Student: The target is a DUF4183 domain-containing protein from Bacillaceae, possibly just one domain of it: MERKKHDITKESRPRLMLPEIGRVEKWFKLSQKVNVTQFCTQSDGKKRVYNNKDAVIDHSTSMILDPCYVSYINLFVNGVLQPATLYEVKRGVLILKSADVPAKHVPLILQFIKIEP

The starting design is a 93-residue minibinder: GLPYAADVEYDEDEGKLYVMLYGKKNERLLTRLVIDVKGDSPKAARRKIKRRVLELAKKYGLSKAEIREMMRKAAEEEGPLLPRYFLALVNIN

In silico complex, binder last:
């Protein structure tokens, strides 16, 4: 069992299932489905407002989702998690509110996490 | 209803029209079509857009009517920010 979990990178790739833990998994395992998607873009060194057209298509698995339909959101600027007060998200829109604009070519990753009962 | 939906954006400075196709239910981004219309006459831009959009429709198994309706709905949401020749193309006006 643990060896399968160690190799789980291939088996745990299904987005709709968590790995099972023990007896039918109901004594401890949360009966929740976790779906993670991301919108990836790059800074141009100037703008603070990003739209779906700004996607780096090869790295983006979703549009900029409506926050009302996700459990929570993370923004990473150059790999650094941003406090929620430094940005705003609406469907199709990301607005940076930090004092400084990220340098040109800095990657922006907006992560959406859905946790469903 | 259709299993897909479209989003359309125009960047006037670049002269580029962006067409995104996504899964309607899950909003999973499927593709982004970038159409460079900088310097094009309205007629040339419309012809280029029509060609590229029909190619996209074929790739996703969509009829002309289906993708036109998707584009029309996207244009209603974005409206004032889109070129008039695009609005004419997706509407029967």
């Amino acid at each position: 069992m643990e060896r399968k979990k160690h190799d789980i990178t291939k088996e745990s790739r299904p987005r709709l299932m968590l790995p099972e833990i023990g007896r039918v998994e109901k004594w401890f395992k949360l009966s929740q489905k976790v779906n993670v998607t991301q919108f990836c873009t790059q800074s141009d060194g100037k703008k603070r407002v990003y739209n779906n057209k700004d996607a780096v298509i090869d790295h983006s698995t979703s549009m900029i989702l409506d926050p009302c339909y996700v459990s929570y959101i993370n923004l990473f600027v150059n790999g650094v998690l941003q406090p929620a007060t430094l940005y705003e998200v609406k469907r199709g829109v990301l607005i940076l509110k930090s004092a400084d604009v990220p340098a040109k070519h800095v990657p922006l990753i907006l992560q959406f996490i859905k946790i469903e009962p | 209803g259709l299993p897909y939906a479209a989003d359309v954006e125009y960047d006037e400075d670049e002269g580029k029209l962006y067409v995104m196709l996504y899964g309607k239910k899950n909003e999973r981004l499927l593709t982004r079509l970038v159409i460079d219309v900088k310097g094009d006459s309205p007629k040339a831009a419309r012809r280029k857009i029509k060609r590229r959009v029909l190619e996209l429709a074929k790739k996703y198994g969509l009829s002309k009517a289906e993708i036109r309706e998707m584009m029309r709905k996207a244009a209603e949401e974005e409206g004032p920010l889109l070129p008039r020749y695009f609005l004419a193309l997706v509407n029967i006006n």

How does it sit on the target?

Tutor: Every structure and every verdict on binding here is computed, not measured. The binder lays three strands against a mostly looped stretch of the target. On the first, Asp7 hydrogen-bonds to target Asn52 and touches Met63, Glu9 hydrogen-bonds to the backbone of target Asn52 and Lys53, and Asp11 forms a salt bridge with that lysine. On the second, Tyr18 rests against the same lysine, while Met20 and Tyr22 meet target Met63. On the third, Glu27 pairs with the backbone of that methionine, and Leu29 and Arg32 lie against target Ile57. Binder Tyr22 and Glu27 also reach target Arg91.

Student: The first round takes binder Ala5 to Gly and Arg28 to Thr. What happens?

Tutor: The calculation strongly favors the pair, and this design becomes the running best. Position 5, on the first strand, has no lasting contact with the target either way. Position 28, on the third, only grazes target Thr61 and Ser62 before and after. Elsewhere, binder Glu27 gains packing against target Met63, and binder Glu77 gains a salt bridge to target Arg91. The benefit may therefore be indirect, and neither mutation can be credited alone.

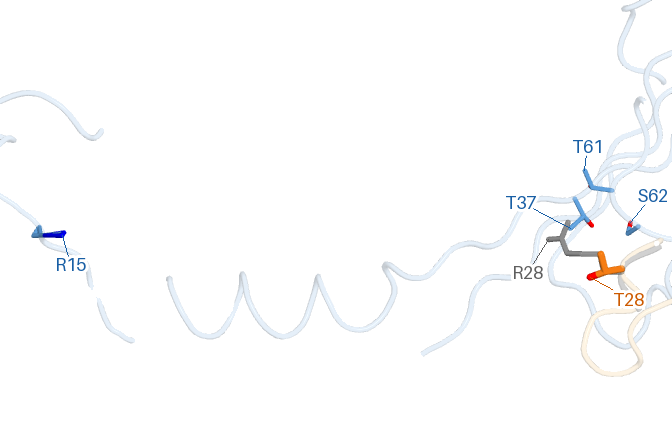
Arg28 to Thr near target Arg15, Thr37, Thr61 and Ser62, with the old side chain gray, the new one orange and target residues blue. Throughout, dashed lines are the polar contacts of just the one model drawn; a bond that most other predictions lack is treated as absent in the text.

Student: What about Tyr22 to Gln with Glu27 to Gln?

Tutor: That combination is heavily disfavored. In the running best, both residues pack against target Met63 and engage Arg91, the tyrosine by a hydrogen bond and the glutamate by a salt bridge. The variant cannot be placed reliably, so its contacts are unknown. Glutamine can hydrogen-bond but has neither a ring nor a charge, and either loss could matter.

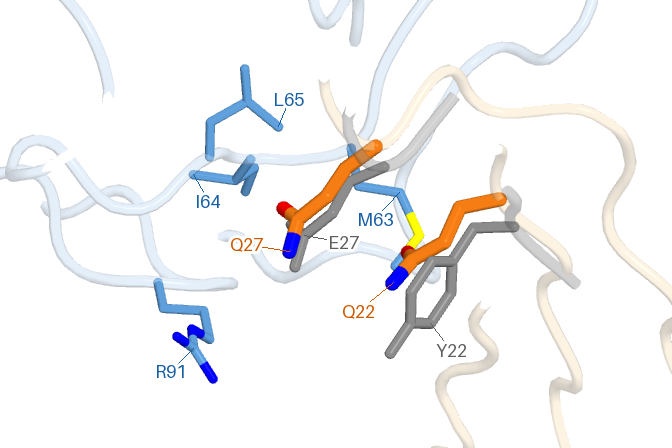
Tyr22 to Gln and Glu27 to Gln, with target Met63, Ile64, Leu65 and Arg91.

Student: And Tyr22 to Leu, by itself?

Tutor: It too is strongly disfavored against the running best, and no dependable arrangement of the complex emerges. Leucine is hydrophobic, but shorter than tyrosine and without a side-chain hydrogen bond to offer target Arg91. I infer that the spot beside target Met63 needs more than a greasy group, perhaps the ring's reach or flat face.

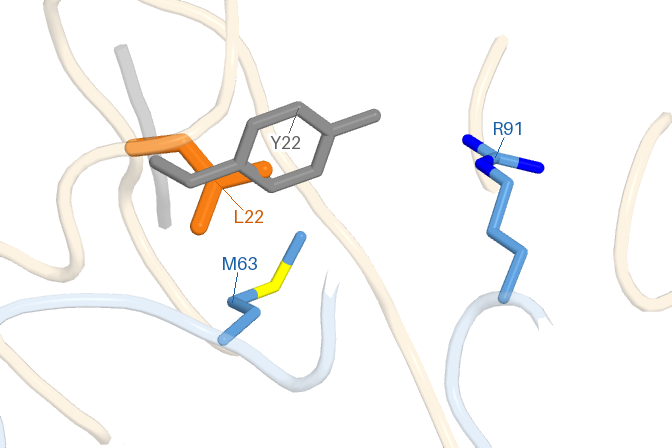
Tyr22 to Leu, beside target Met63 and Arg91.

Student: How does Glu27 to Lys fare?

Tutor: The calculation disfavors it by a wide margin. The glutamate lies against target Met63 and Leu65 and pairs its negative charge with Arg91. Lysine would bring a positive charge toward that arginine, so repulsion is a reasonable guess, though there is no trustworthy model of the variant to show it.

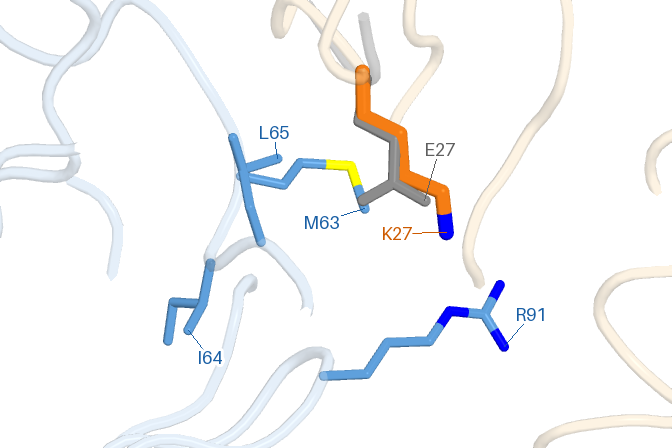
Glu27 to Lys, with target Met63, Ile64, Leu65 and Arg91.

Student: Next come Asp7 to Phe and Leu29 to Ser. What is the result?

Tutor: Together they are sharply disfavored, and the binder's placement becomes uncertain. In the running best, Asp7 hydrogen-bonds to target Asn52, while Leu29 nestles against target Ile57, Ser62 and Met63 and makes a backbone hydrogen bond with Thr61. Phenylalanine cannot replace the aspartate's bond, and serine offers little of leucine's nonpolar surface. Either could be responsible.

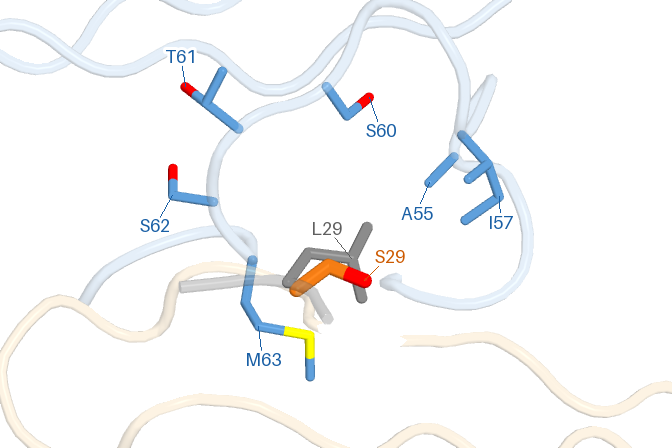
Leu29 to Ser, overlaid on the earlier design's pose, with target Ile57, Thr61, Ser62 and Met63 among the residues drawn.

Student: Suppose the mutations are Glu27 to Phe and Leu29 to His?

Tutor: This pair is also greatly disfavored. It removes the charge that meets target Arg91 and puts a polar ring where leucine covers target Ile57. Both positions pair with the target's backbone in the running best, and bulky rings might disturb that close approach, but the new complex is too uncertain to tell.

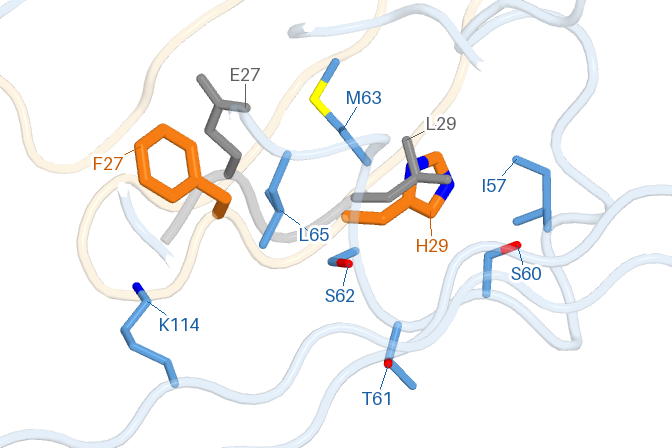
Glu27 to Phe and Leu29 to His, near target residues including Ile57, Thr61, Met63 and Leu65.

Student: What comes of Met20 to Arg with Arg32 to Trp?

Tutor: The calculation strongly disfavors them and finds no convincing fit. Binder Met20 normally sits among target Asn52, Lys53 and Met63, and binder Arg32 hydrogen-bonds to the backbone of target Lys53 and Ala55. A new positive charge beside that lysine could be costly, as could a rigid ring in place of a flexible hydrogen-bond donor.

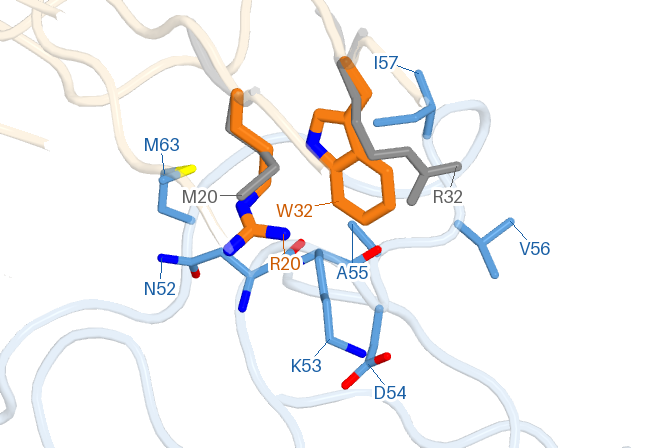
Met20 to Arg and Arg32 to Trp, overlaid on the earlier design's pose, with target Asn52 through Ile57 and Met63.

Student: At the same positions, what about Met20 to Ile and Arg32 to His?

Tutor: They are disfavored relative to the running best, though less severely. Isoleucine keeps the methionine's packing partners. Histidine still touches target Lys53 and Ile57 and bonds to the Lys53 backbone, but the bond to Ala55 is gone. Binder Leu29 also loses touch with target Met63. Histidine may be too short to span both backbone sites, although its effect cannot be separated from the isoleucine's.

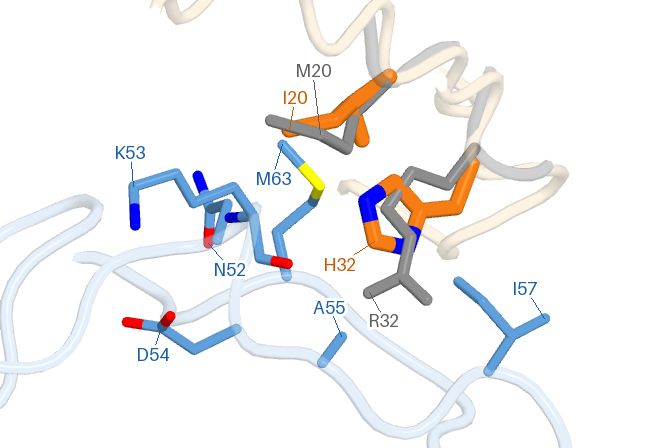
Met20 to Ile and Arg32 to His, near target residues including Asn52, Lys53, Ala55, Ile57 and Met63.

Student: How about Glu27 to Leu?

Tutor: It is heavily disfavored, with no settled position on the target. Leucine might seem suited to target Met63 and Leu65, but it cannot form the salt bridge to Arg91. Glutamine, lysine, phenylalanine and leucine all give up the negative charge here, which suggests that the charge matters. Lysine and leucine are the cleaner evidence, since each comes alone.

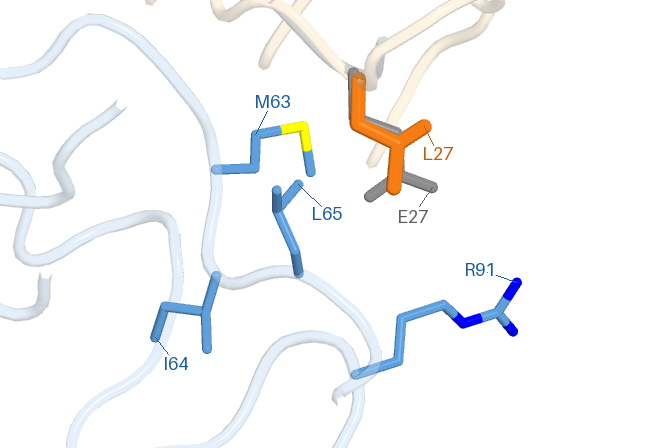
Glu27 to Leu, with target Met63, Ile64, Leu65 and Arg91.

Student: The next round combines Glu9 to Asp and Tyr22 to Leu. How does it go?

Tutor: The calculation disfavors it greatly, leaving the new contacts unresolved. Binder Glu9 packs against target Asn51 and Lys53 and bonds to the backbone of Asn52 and Lys53. Aspartate, one carbon shorter, might not reach. However, Tyr22 to Leu is already very costly alone, so this round says little about position 9.

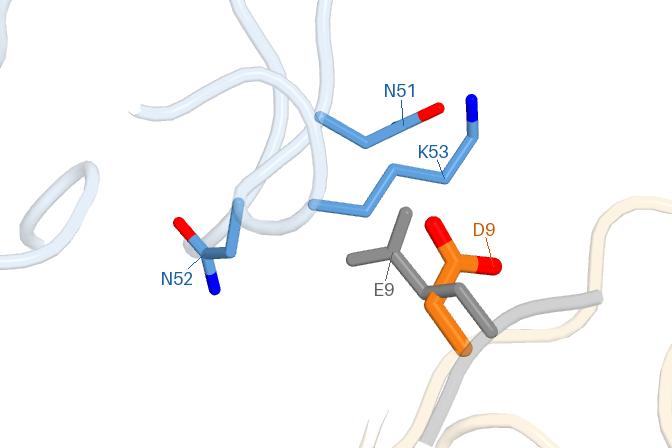
Glu9 to Asp, beside target Asn51, Asn52 and Lys53.

Student: What does Asn26 to Arg do, in a binder loop?

Tutor: It is strongly disfavored. The asparagine only brushes target Leu65 and Lys114, and the variant has no reliable placement, so the contacts do not explain so large a drop. Possibly a long, positive side chain is unwelcome near target Lys114 and Arg91.

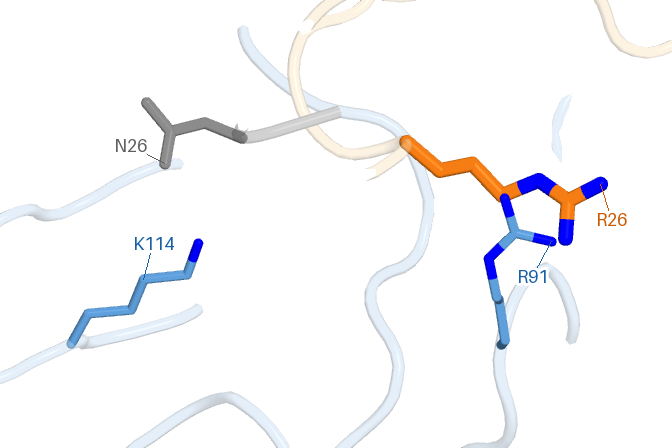
Asn26 to Arg, overlaid on the earlier design's pose, with target Arg91 and Lys114.

Student: And Arg32 to Lys?

Tutor: This mutation is favored by the calculation, and joins Gly5 and Thr28 in the running best. Lysine keeps the hydrogen bonds to the backbone of target Lys53 and Ala55, along with the packing against Lys53, but no longer touches Ile57. Binder Glu9 also loses its contact with target Asn51, and binder Glu77 its salt bridge to target Arg91. A flexible, positive donor seems to suit this site, but these losses do not explain why lysine comes out ahead.

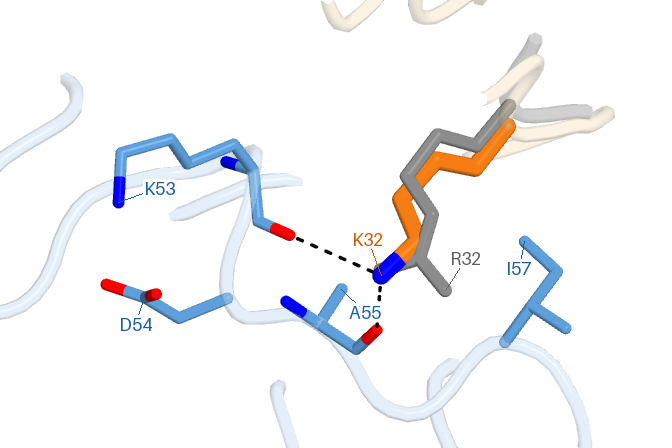
Arg32 to Lys, with target Lys53, Asp54, Ala55 and Ile57.

Student: From there, what happens with Tyr18 to Trp and Leu30 to Ser?

Tutor: They are disfavored by a large margin, and how the variant would sit is unclear. Binder Tyr18 leans on target Lys53, where tryptophan may be too bulky. Binder Leu30, on the third strand, makes no consistent target contact but might support the binder's own fold. The two effects cannot be told apart.

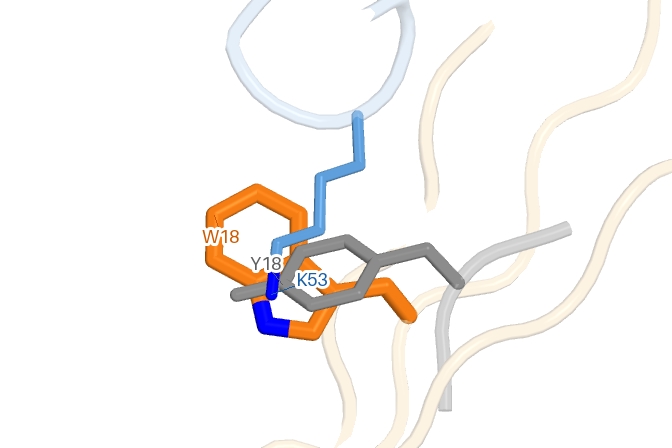
Tyr18 to Trp, beside target Lys53.

Student: What about Lys32 to Phe?

Tutor: The calculation sharply disfavors it and gives no credible pose. Phenylalanine's side chain cannot donate the hydrogen bonds that lysine makes to the backbone of target Lys53 and Ala55. As a lone mutation, it supports the idea that this position needs a long, flexible donor, which also fits the tryptophan and histidine rounds.

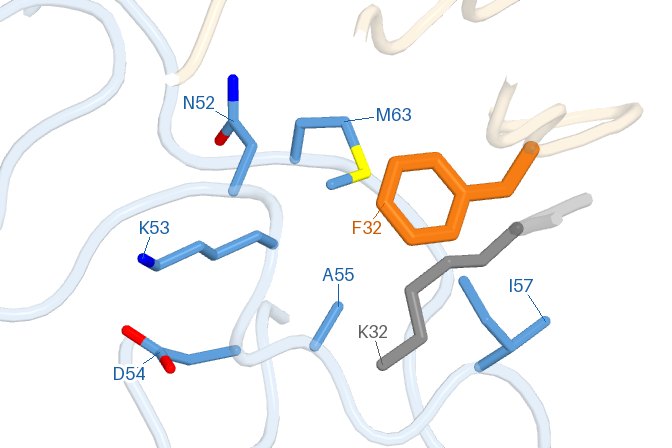
Lys32 to Phe, near target residues including Lys53, Ala55 and Ile57.

Student: How do Asp7 to Glu and Asn26 to Asp turn out?

Tutor: The pair is favored, and both pass into the running best. Glu7 keeps the hydrogen bond to target Asn52 and the contact with Met63, and its longer side chain now packs against Asn52 too. Asp26, like the asparagine, only skims target Leu65 and Lys114. A negative charge may suit that lysine's neighborhood, consistent with the result for arginine at 26, but neither mutation is tested alone.

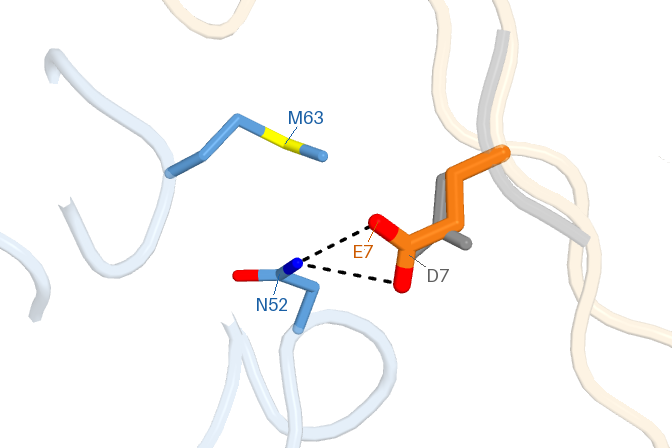
Asp7 to Glu, with target Asn52 and Met63.

Student: And Arg84 to Lys, in the binder's third helix?

Tutor: The calculation is essentially indifferent, so the running best keeps Arg84. Neither side chain stays in contact with the target, and both are positive, which probably explains the lack of effect.

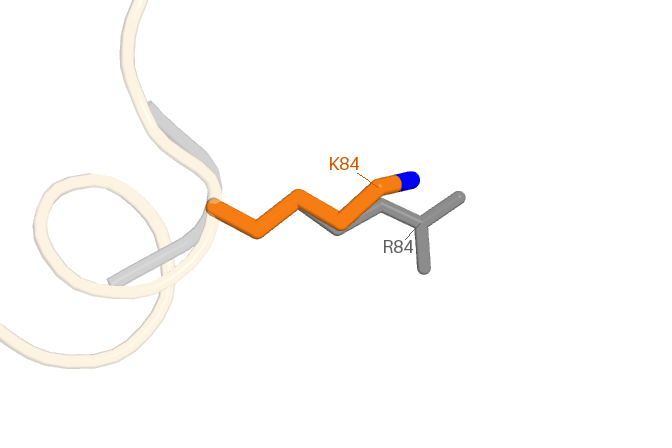
Arg84 to Lys, with no target residue close enough to be drawn.

Student: Which design is best overall?

Tutor: It carries Ala5 to Gly, Asp7 to Glu, Asn26 to Asp, Arg28 to Thr and Arg32 to Lys. The calculation strongly favors it over the start and predicts its interface with confidence. Its sequence is: GLPYGAEVEYDEDEGKLYVMLYGKKDETLLTKLVIDVKGDSPKAARRKIKRRVLELAKKYGLSKAEIREMMRKAAEEEGPLLPRYFLALVNIN

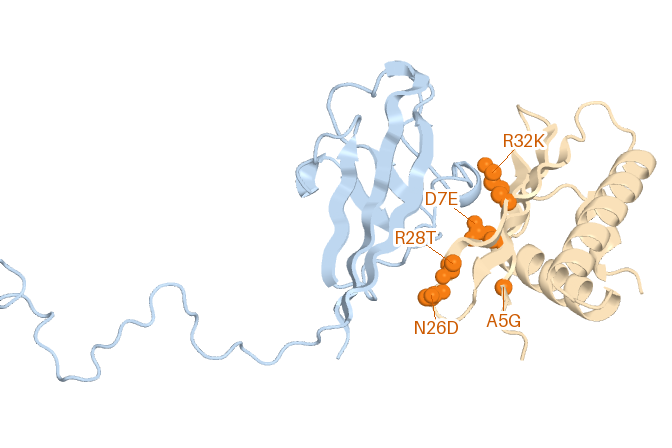
The whole final complex, with the target pale blue, the binder pale orange and side chains that differ from the start as orange spheres.

Student: So what does this target want from a binder?

Tutor: The predictions favor strands that satisfy the target's exposed backbone while packing around its Lys53 and Met63. Near target Asn52 and Lys53, that means acidic binder residues at 7, 9 and 11, packing from Tyr18 and Met20, and a flexible, positive donor at 32, preferably lysine. Of these, only position 32 is changed in isolation.

Around target Met63 and Arg91, the clearest preferences are for binder Glu27, with its salt bridge, and Tyr22. That tyrosine keeps its packing but not its hydrogen bond in the final design, so its ring may matter most. Binder Leu29 adds nonpolar cover for target Ile57 and a backbone bond to Thr61. Gly5 with Thr28, and Glu7 with Asp26, are favored as pairs.

The predictions argue against positive charge at binder positions 26 and 27, losing the acid at 27, trading the ring at 22 for leucine, and placing an aromatic ring at 32.